Designing a minibinder for a polyhydroxyalkanoic acid system family protein

The target is a polyhydroxyalkanoic acid system family protein from Candidatus Accumulibacter.

Target sequence: MSDIIIRRQHGKSLAEARASAEHMASELNEEFDLSYHWDGDVMRFKRPGVAGDLSVDDQQVALNIRLGFLLFALKPTIEREIHRFFDENFPS

Starting binder: EKSRKRRLKRIKRKLRKFYRRLFRLVVREILKRYRHNKSPEEIRELFREAKEILEMLLTMAMRIFHLAIHQEQERERERRRRRRRRRRRRKQ

This is the structural model for those sequences.
């Protein structure tokens, strides 16, 4: 499994977290033109050749992005940079 | 609401800068690892795939930030309400 995984606490009820994620999706649609759908508690994103999901439970939100076979070698670099960005900017 | 909107706009700006920096790094790593083993067409396809992955990553990251910032404001409103209720109880 060649995944980049980001987990963070959200401090909301599950229903609130899902409602917030849904509302935010409509606000960002103009920026990146990304379609999505809910599969239970998981928001799945669909693009040609790329798959990802955003799962929400009552404690945390988790981002998962699957890398293609050849891009797997870049996983440590991408993962380190995105974790650093979250650590520096995510409210806690 | 105004304060939340400004914070989200600032994070969006930071995410765009981060995206540009990360994409340049990824392009450099792709060339370093695959330049001599892949045709120019294959390299272009890897760039396109990386672009899609990074755009998905940033869109999902932005949703996580929206969630966290909205929750922070609701917690502050609840703390203020709880302090006012405690003051009323002491006056009884």
């Amino acid at each position: 499994m060649s995944d980049i995984i980001i987990r963070r606490q959200h401090g909301k009820s599950l229903a609130e977290a899902r409602a917030s994620a849904e509302h935010m999706a409509s606000e960002l649609n103009e920026e990146f033109d990304l379609s999505y759908h809910w599969d239970g508690d998981v928001m799945r994103f669909k693009r040609p050749g790329v798959a990802g999901d955003l799962s929400v439970d009552d404690q945390q939100v988790a981002l998962n992005i699957r890398l293609g076979f050849l891009l797997f070698a870049l996983k440590p670099t991408i993962e380190r940079e995105i974790h650093r960005f979250f650590d520096e900017n995510f409210p806690s | 609401e105004k304060s939340r909107k400004r914070r989200l706009k600032r994070i969006k700006r930071k995410l765009r800068k981060f995206y540009r920096r990360l994409f340049r790094l990824v392009v450099r790593e792709i060339l370093k690892r695959y330049r001599h083993n892949k045709s120019p067409e294959e390299i272009r396809e890897l760039f396109r795939e990386a672009k899609e992955i990074l755009e998905m990553l940033l869109t999902m990251a932005m949703r996580i930030f929206h969630l966290a910032i909205h929750q922070e404001q609701e917690r502050e409103r609840e703390r203020r309400r709880r302090r006012r209720r405690r003051r009323r109880r002491r006056k009884q």

All structures and binding outcomes here are computed, and none has been checked by experiment.

What happens when the binder changes from L to F at position 57 and from H to G at position 70? Computed binding is about the same, so the starting design remains the running best. In the binder's second helix, F57 reaches beyond the target's I65 to L63, I82 and F86, while G70 loses a hydrogen bond to the target's K12. A gain and a loss may cancel.

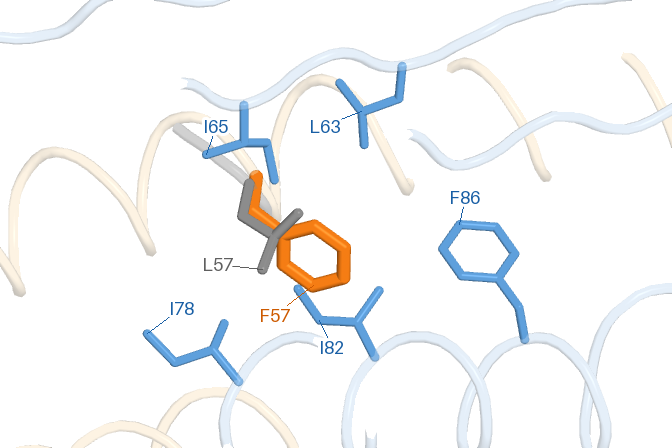
L to F at position 57 near the target's L63, I65, I82 and F86, with the old side chain gray, the new one orange and target residues blue. In every panel, a dashed line is a polar contact in that particular model; a bond that most other predictions lack is treated as absent in the text.

How does the binder respond to L to V at position 25 with M to V at position 60? The pair is predicted to diminish binding and is set aside. L25, in the first helix, lay against the target's E81, and M60 reached the target's F45 and L63. The variant cannot be placed reliably. Valine may be too short, though either mutation could be responsible.

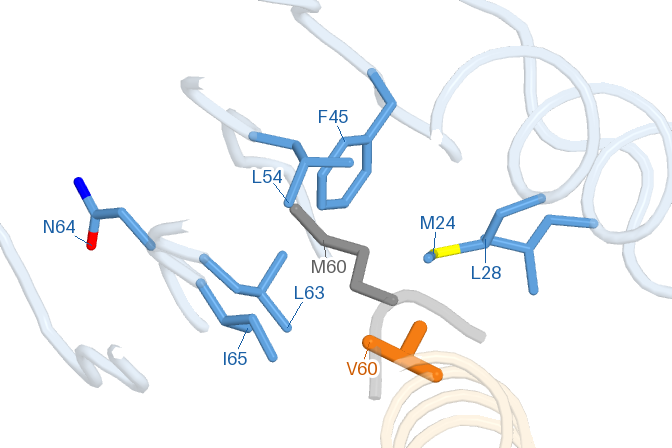
M to V at position 60 near the target's F45 and L63.

What about I to A at position 64? The predicted effect is negative. I64 sat against the target's hydrophobic L63 and F86, and with alanine no dependable binding arrangement emerges. A methyl group probably fills too little of that space, so isoleucine stays.

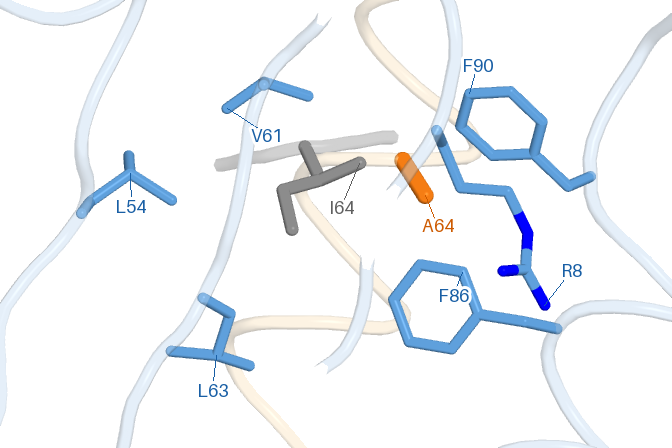
I to A at position 64 near the target's L63 and F86, with the variant overlaid on the earlier pose.

What does E to Q at position 29 do? It is predicted to be neutral and is not kept. Both side chains rest on the target's L74, a contact that seems indifferent to charge.

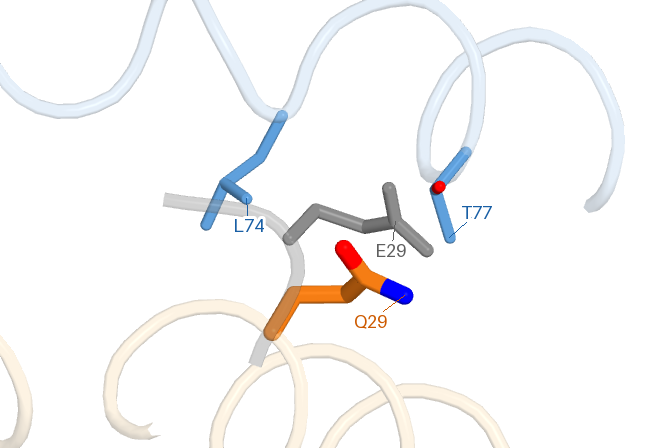
E to Q at position 29 near the target's L74 and T77.

How does A to R at position 61 fare? Computed binding goes down, and alanine stays. Arginine keeps alanine's contact with the target's F86 and adds I6, but the binder shifts: its I64 leaves F86, and its I30 and Y34 lose the target's L74 and L70. A long, charged side chain probably fits this hydrophobic spot poorly.

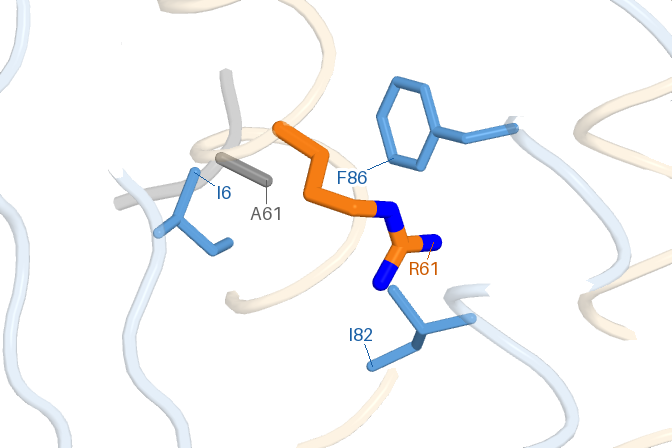
A to R at position 61 near the target's I6, I82 and F86.

What follows from R to L at position 4? The mutation is predicted to be harmless, with no gain to carry forward. Neither residue, near the start of the first helix, makes steady contact with the target.

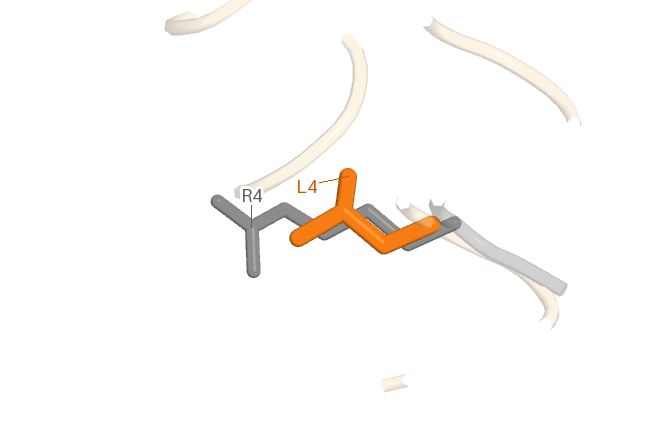
R to L at position 4, with the old binder overlaid on the new pose and no target residue close enough to draw.

What comes of F to L at position 18? It is predicted to boost binding greatly, and this variant becomes the running best. F18 touched the target's E81, I82 and F85, whereas leucine keeps only E81. Nearby, the binder's I11 now meets the target's F85 and N89, and the binder's R7 hydrogen-bonds to the backbone of N89. The smaller side chain may let this end of the first helix settle closer, although some contacts farther along the binder are lost.

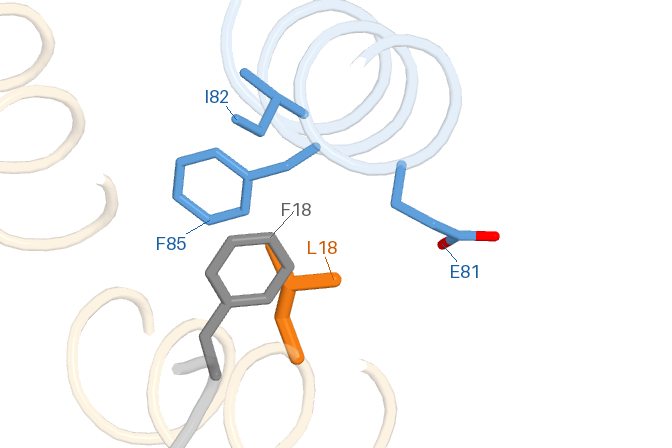
F to L at position 18 near the target's E81, I82 and F85.

What is the effect of L to E at position 67? It is predicted to be strongly deleterious, so leucine stays. Leucine nestled among the target's H10, K12 and V61. Glutamate forms a salt bridge with K12 but lets go of the other two, and the binder's I64 loses the target's I6 and R8. The charge pair apparently cannot replace a hydrophobic fit.

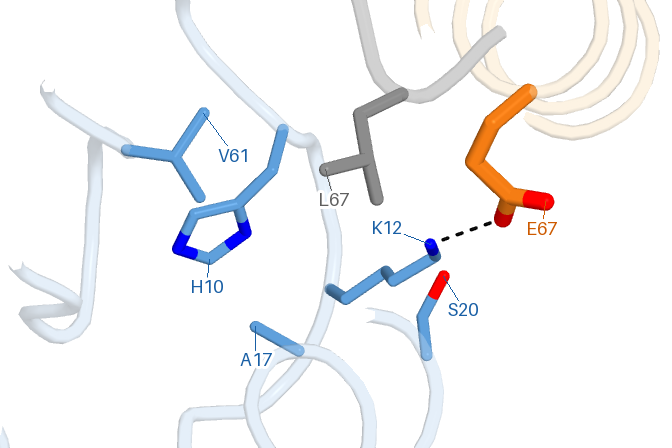
L to E at position 67 near the target's H10, K12 and V61.

And A to L at position 50 with L to G at position 67? Computed binding falls sharply, and both are dropped. A50 only grazed the target's L70 and L71, and the variant has no trustworthy placement. Losing the binder's L67 fits the previous result, but crowding at position 50 could also contribute.

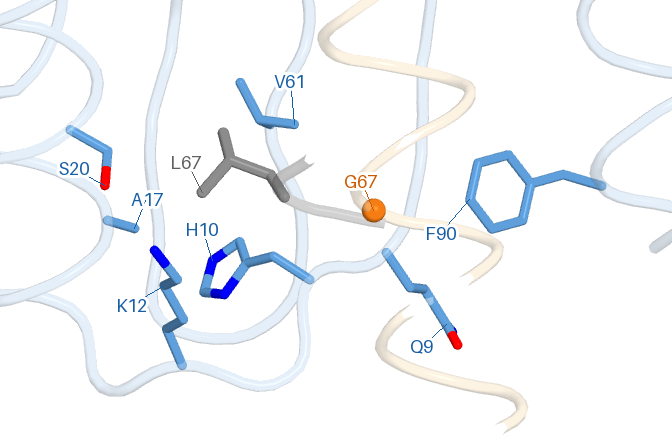
L to G at position 67 near the target's H10, K12 and V61, with the variant overlaid on the earlier pose.

Where do F to A at position 65 and Q to Y at position 71 lead? The predicted effect is strongly positive, and both join L18 in the running best. Alanine gives up the target's F86 and N89 but keeps F90, which the binder's R7 and I11 now also reach. Glutamine touched the target's H10 and G11, while tyrosine lies along Q9 and H10 and hydrogen-bonds to Q9. Extra room around F90 and a better grip near Q9 may both matter, but their shares are unknown.

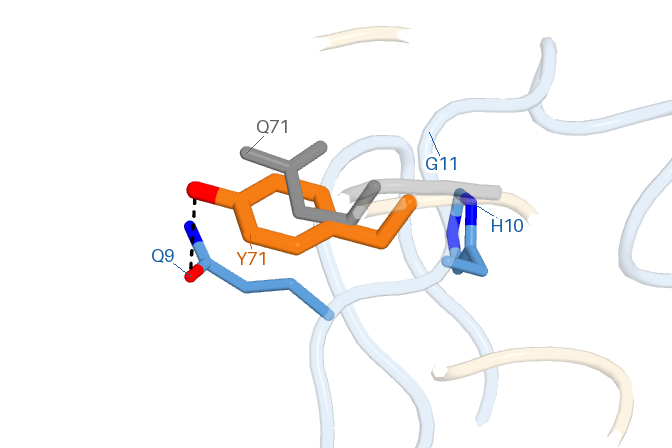
Q to Y at position 71 near the target's Q9, H10 and G11.

What happens with R to F at position 63 and A to H at position 68? Together they are predicted to be very harmful and are discarded. F63 trades a salt bridge with the target's E27 for contacts with A21, L28 and L54, while H68 keeps the target's F90 and adds R8. The binder's E55 and M56 both lose the target's F32. This variant alone cannot separate the two mutations.

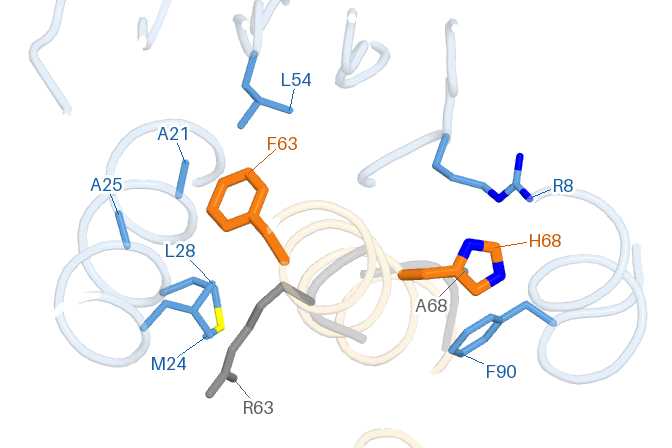
R to F at position 63 and A to H at position 68 near the target's R8, M24, L28 and F90.

What does A to H at position 68 do by itself? Computed binding hardly moves, and alanine stays. Histidine touches the target's R8 and F90 and hydrogen-bonds to the backbone of Q9, without evident benefit. That points to position 63 as the source of the preceding loss.

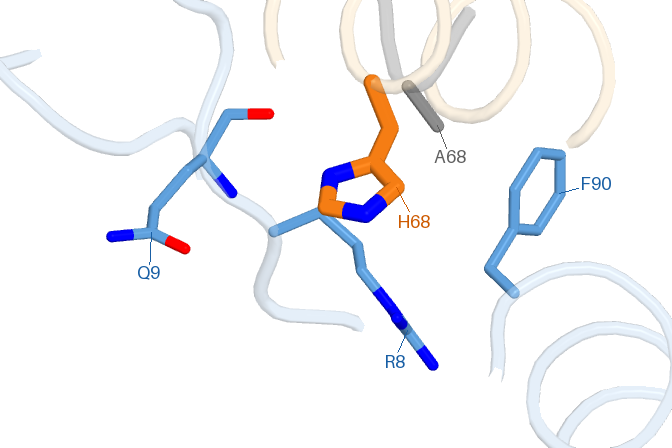
A to H at position 68 near the target's R8, Q9 and F90.

How about E to K at position 52 with M to V at position 56? The pair is predicted to be neutral and is not adopted. K52 replaces a salt bridge to the target's R47 with a like charge, but the binder's E49 takes over the bridge, perhaps compensating. V56 loses the target's R47 and V50 while holding L28 and F32.

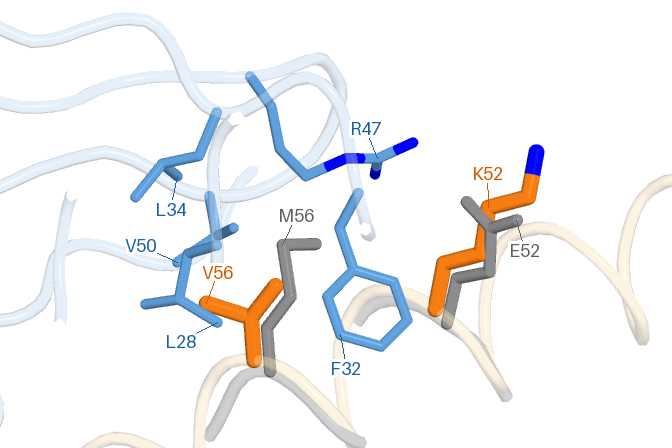
M to V at position 56 and E to K at position 52 near the target's L28, F32, R47 and V50.

What results from E to W at position 29 and I to L at position 69? Predicted binding stays level, as does the running best. Tryptophan keeps the target's L74 and adds A73, while leucine only brushes the F90 that isoleucine rested on. Position 29 again seems tolerant.

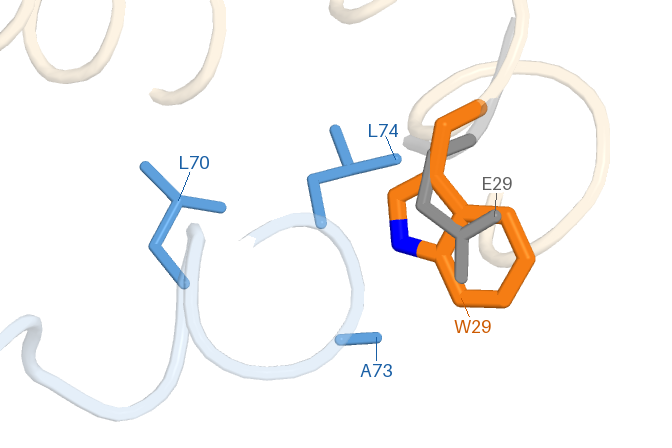
E to W at position 29 near the target's A73 and L74.

How does Y to K at position 71 compare? It is predicted to diminish binding, so tyrosine stays. Lysine stretches along the target's Q9, H10 and G11 but lacks the hydrogen bond to Q9. That bond, or the flat ring, likely suits this stretch better than a flexible, charged chain.

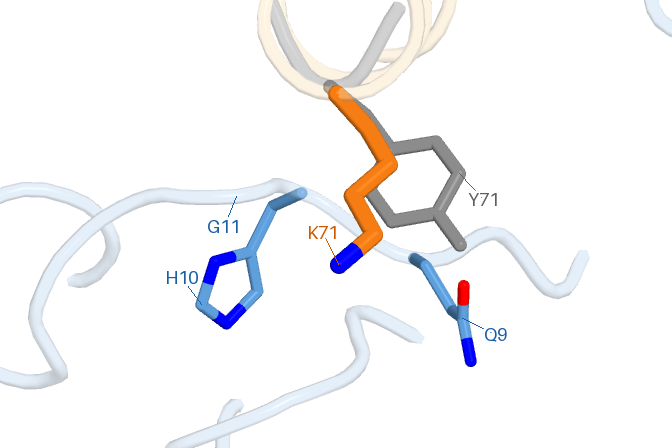
Y to K at position 71 near the target's Q9, H10 and G11.

What about R to G at position 7 with I to V at position 53? Computed binding drops steeply, and neither is kept. Glycine loses arginine's hydrogen bond to the target's N89 backbone and its contact with F90, and may loosen the helix. Valine still touches the target's G49 and L71, as isoleucine did. Position 7 is the likelier cause, though it is not tested alone.

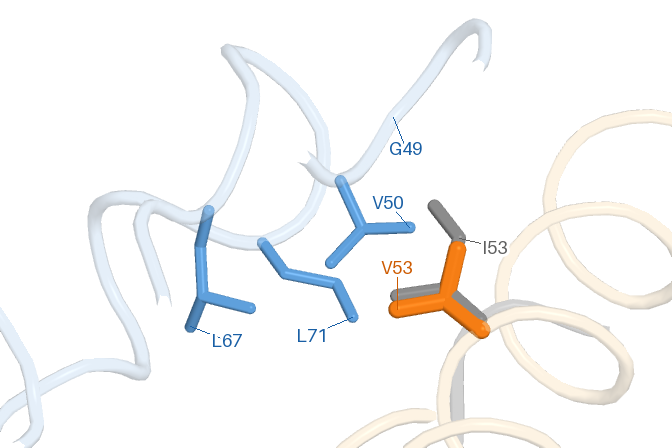
I to V at position 53 near the target's G49 and L71.

What do V to L at position 26 and E to D at position 52 bring? They are predicted to be harmless but no improvement, leaving the running best unchanged. Leucine meets the target's L71 and L74 just as valine did. The shorter aspartate touches the target's F32 and gives up the salt bridge with R47, which appears dispensable.

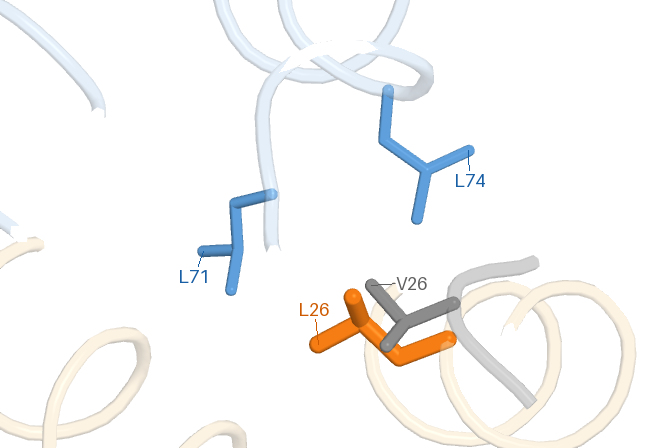
V to L at position 26 near the target's L71 and L74.

What does R to F at position 63 do alone? The predicted effect is strongly negative, and arginine stays. The ring sinks among hydrophobic target residues, including M24, L28, M43 and F45, but the salt bridge with E27 is gone. The binder's E52 and E55 also lose the target's R47 and F32. The missing charge pair, or a ring that displaces its neighbors, probably outweighs the added burial.

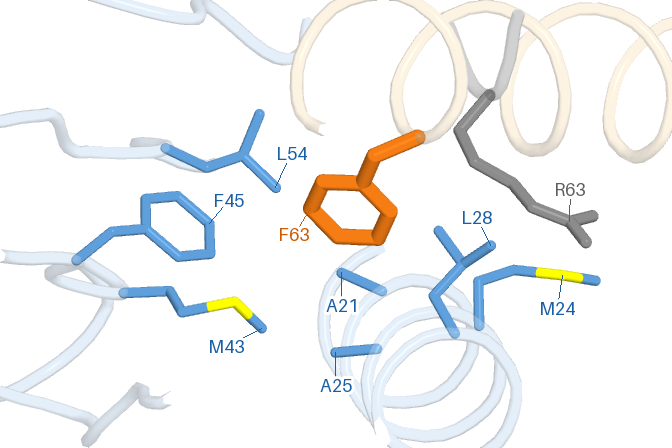
R to F at position 63 near the target's M24, L28, M43 and F45.

How does L to F at position 22 turn out? It is predicted to be neutral, and leucine stays. Phenylalanine keeps the target's I78 and E81 and adds I82, so there seems to be room for a ring but little reward.

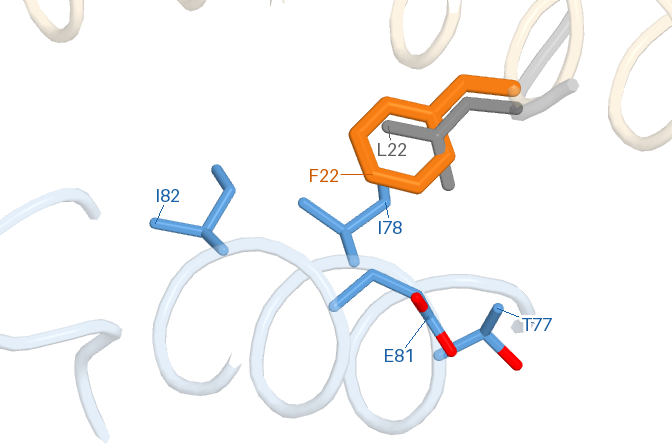
L to F at position 22 near the target's I78, E81 and I82.

The best design overall carries F to L at position 18, F to A at position 65 and Q to Y at position 71. It is predicted to bind far better than the start, with a confidently modelled interface.

Final binder: EKSRKRRLKRIKRKLRKLYRRLFRLVVREILKRYRHNKSPEEIRELFREAKEILEMLLTMAMRIAHLAIHYEQERERERRRRRRRRRRRRKQ

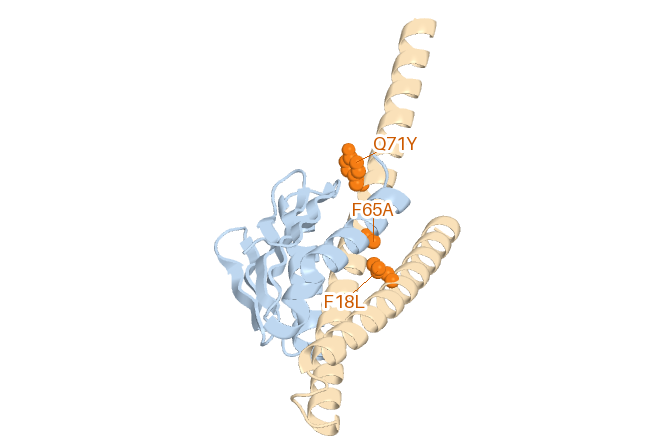
The final complex, with the target pale blue, the binder pale orange and side chains changed from the start as orange spheres.

The predictions favor a second helix with hydrophobic side chains of the right size: I64 against the target's F86, L67 among its H10, K12 and V61, and probably M60 against its F45 and L63. They also favor small residues at binder positions 61 and, less certainly, 65. On the first helix they prefer leucine to phenylalanine at position 18, with I11 reaching the target's F85, N89 and F90.

The favored polar partners are the binder's R63 for the target's E27, Y71 for Q9, and probably R7 for the N89 backbone. Binder positions 4, 22, 29, 52 and 68 accept the replacements tried. The predictions argue against charge at positions 61 and 67, alanine at 64, phenylalanine at 63 and lysine at 71, and against assuming that a side chain that touches more of the target is a better one.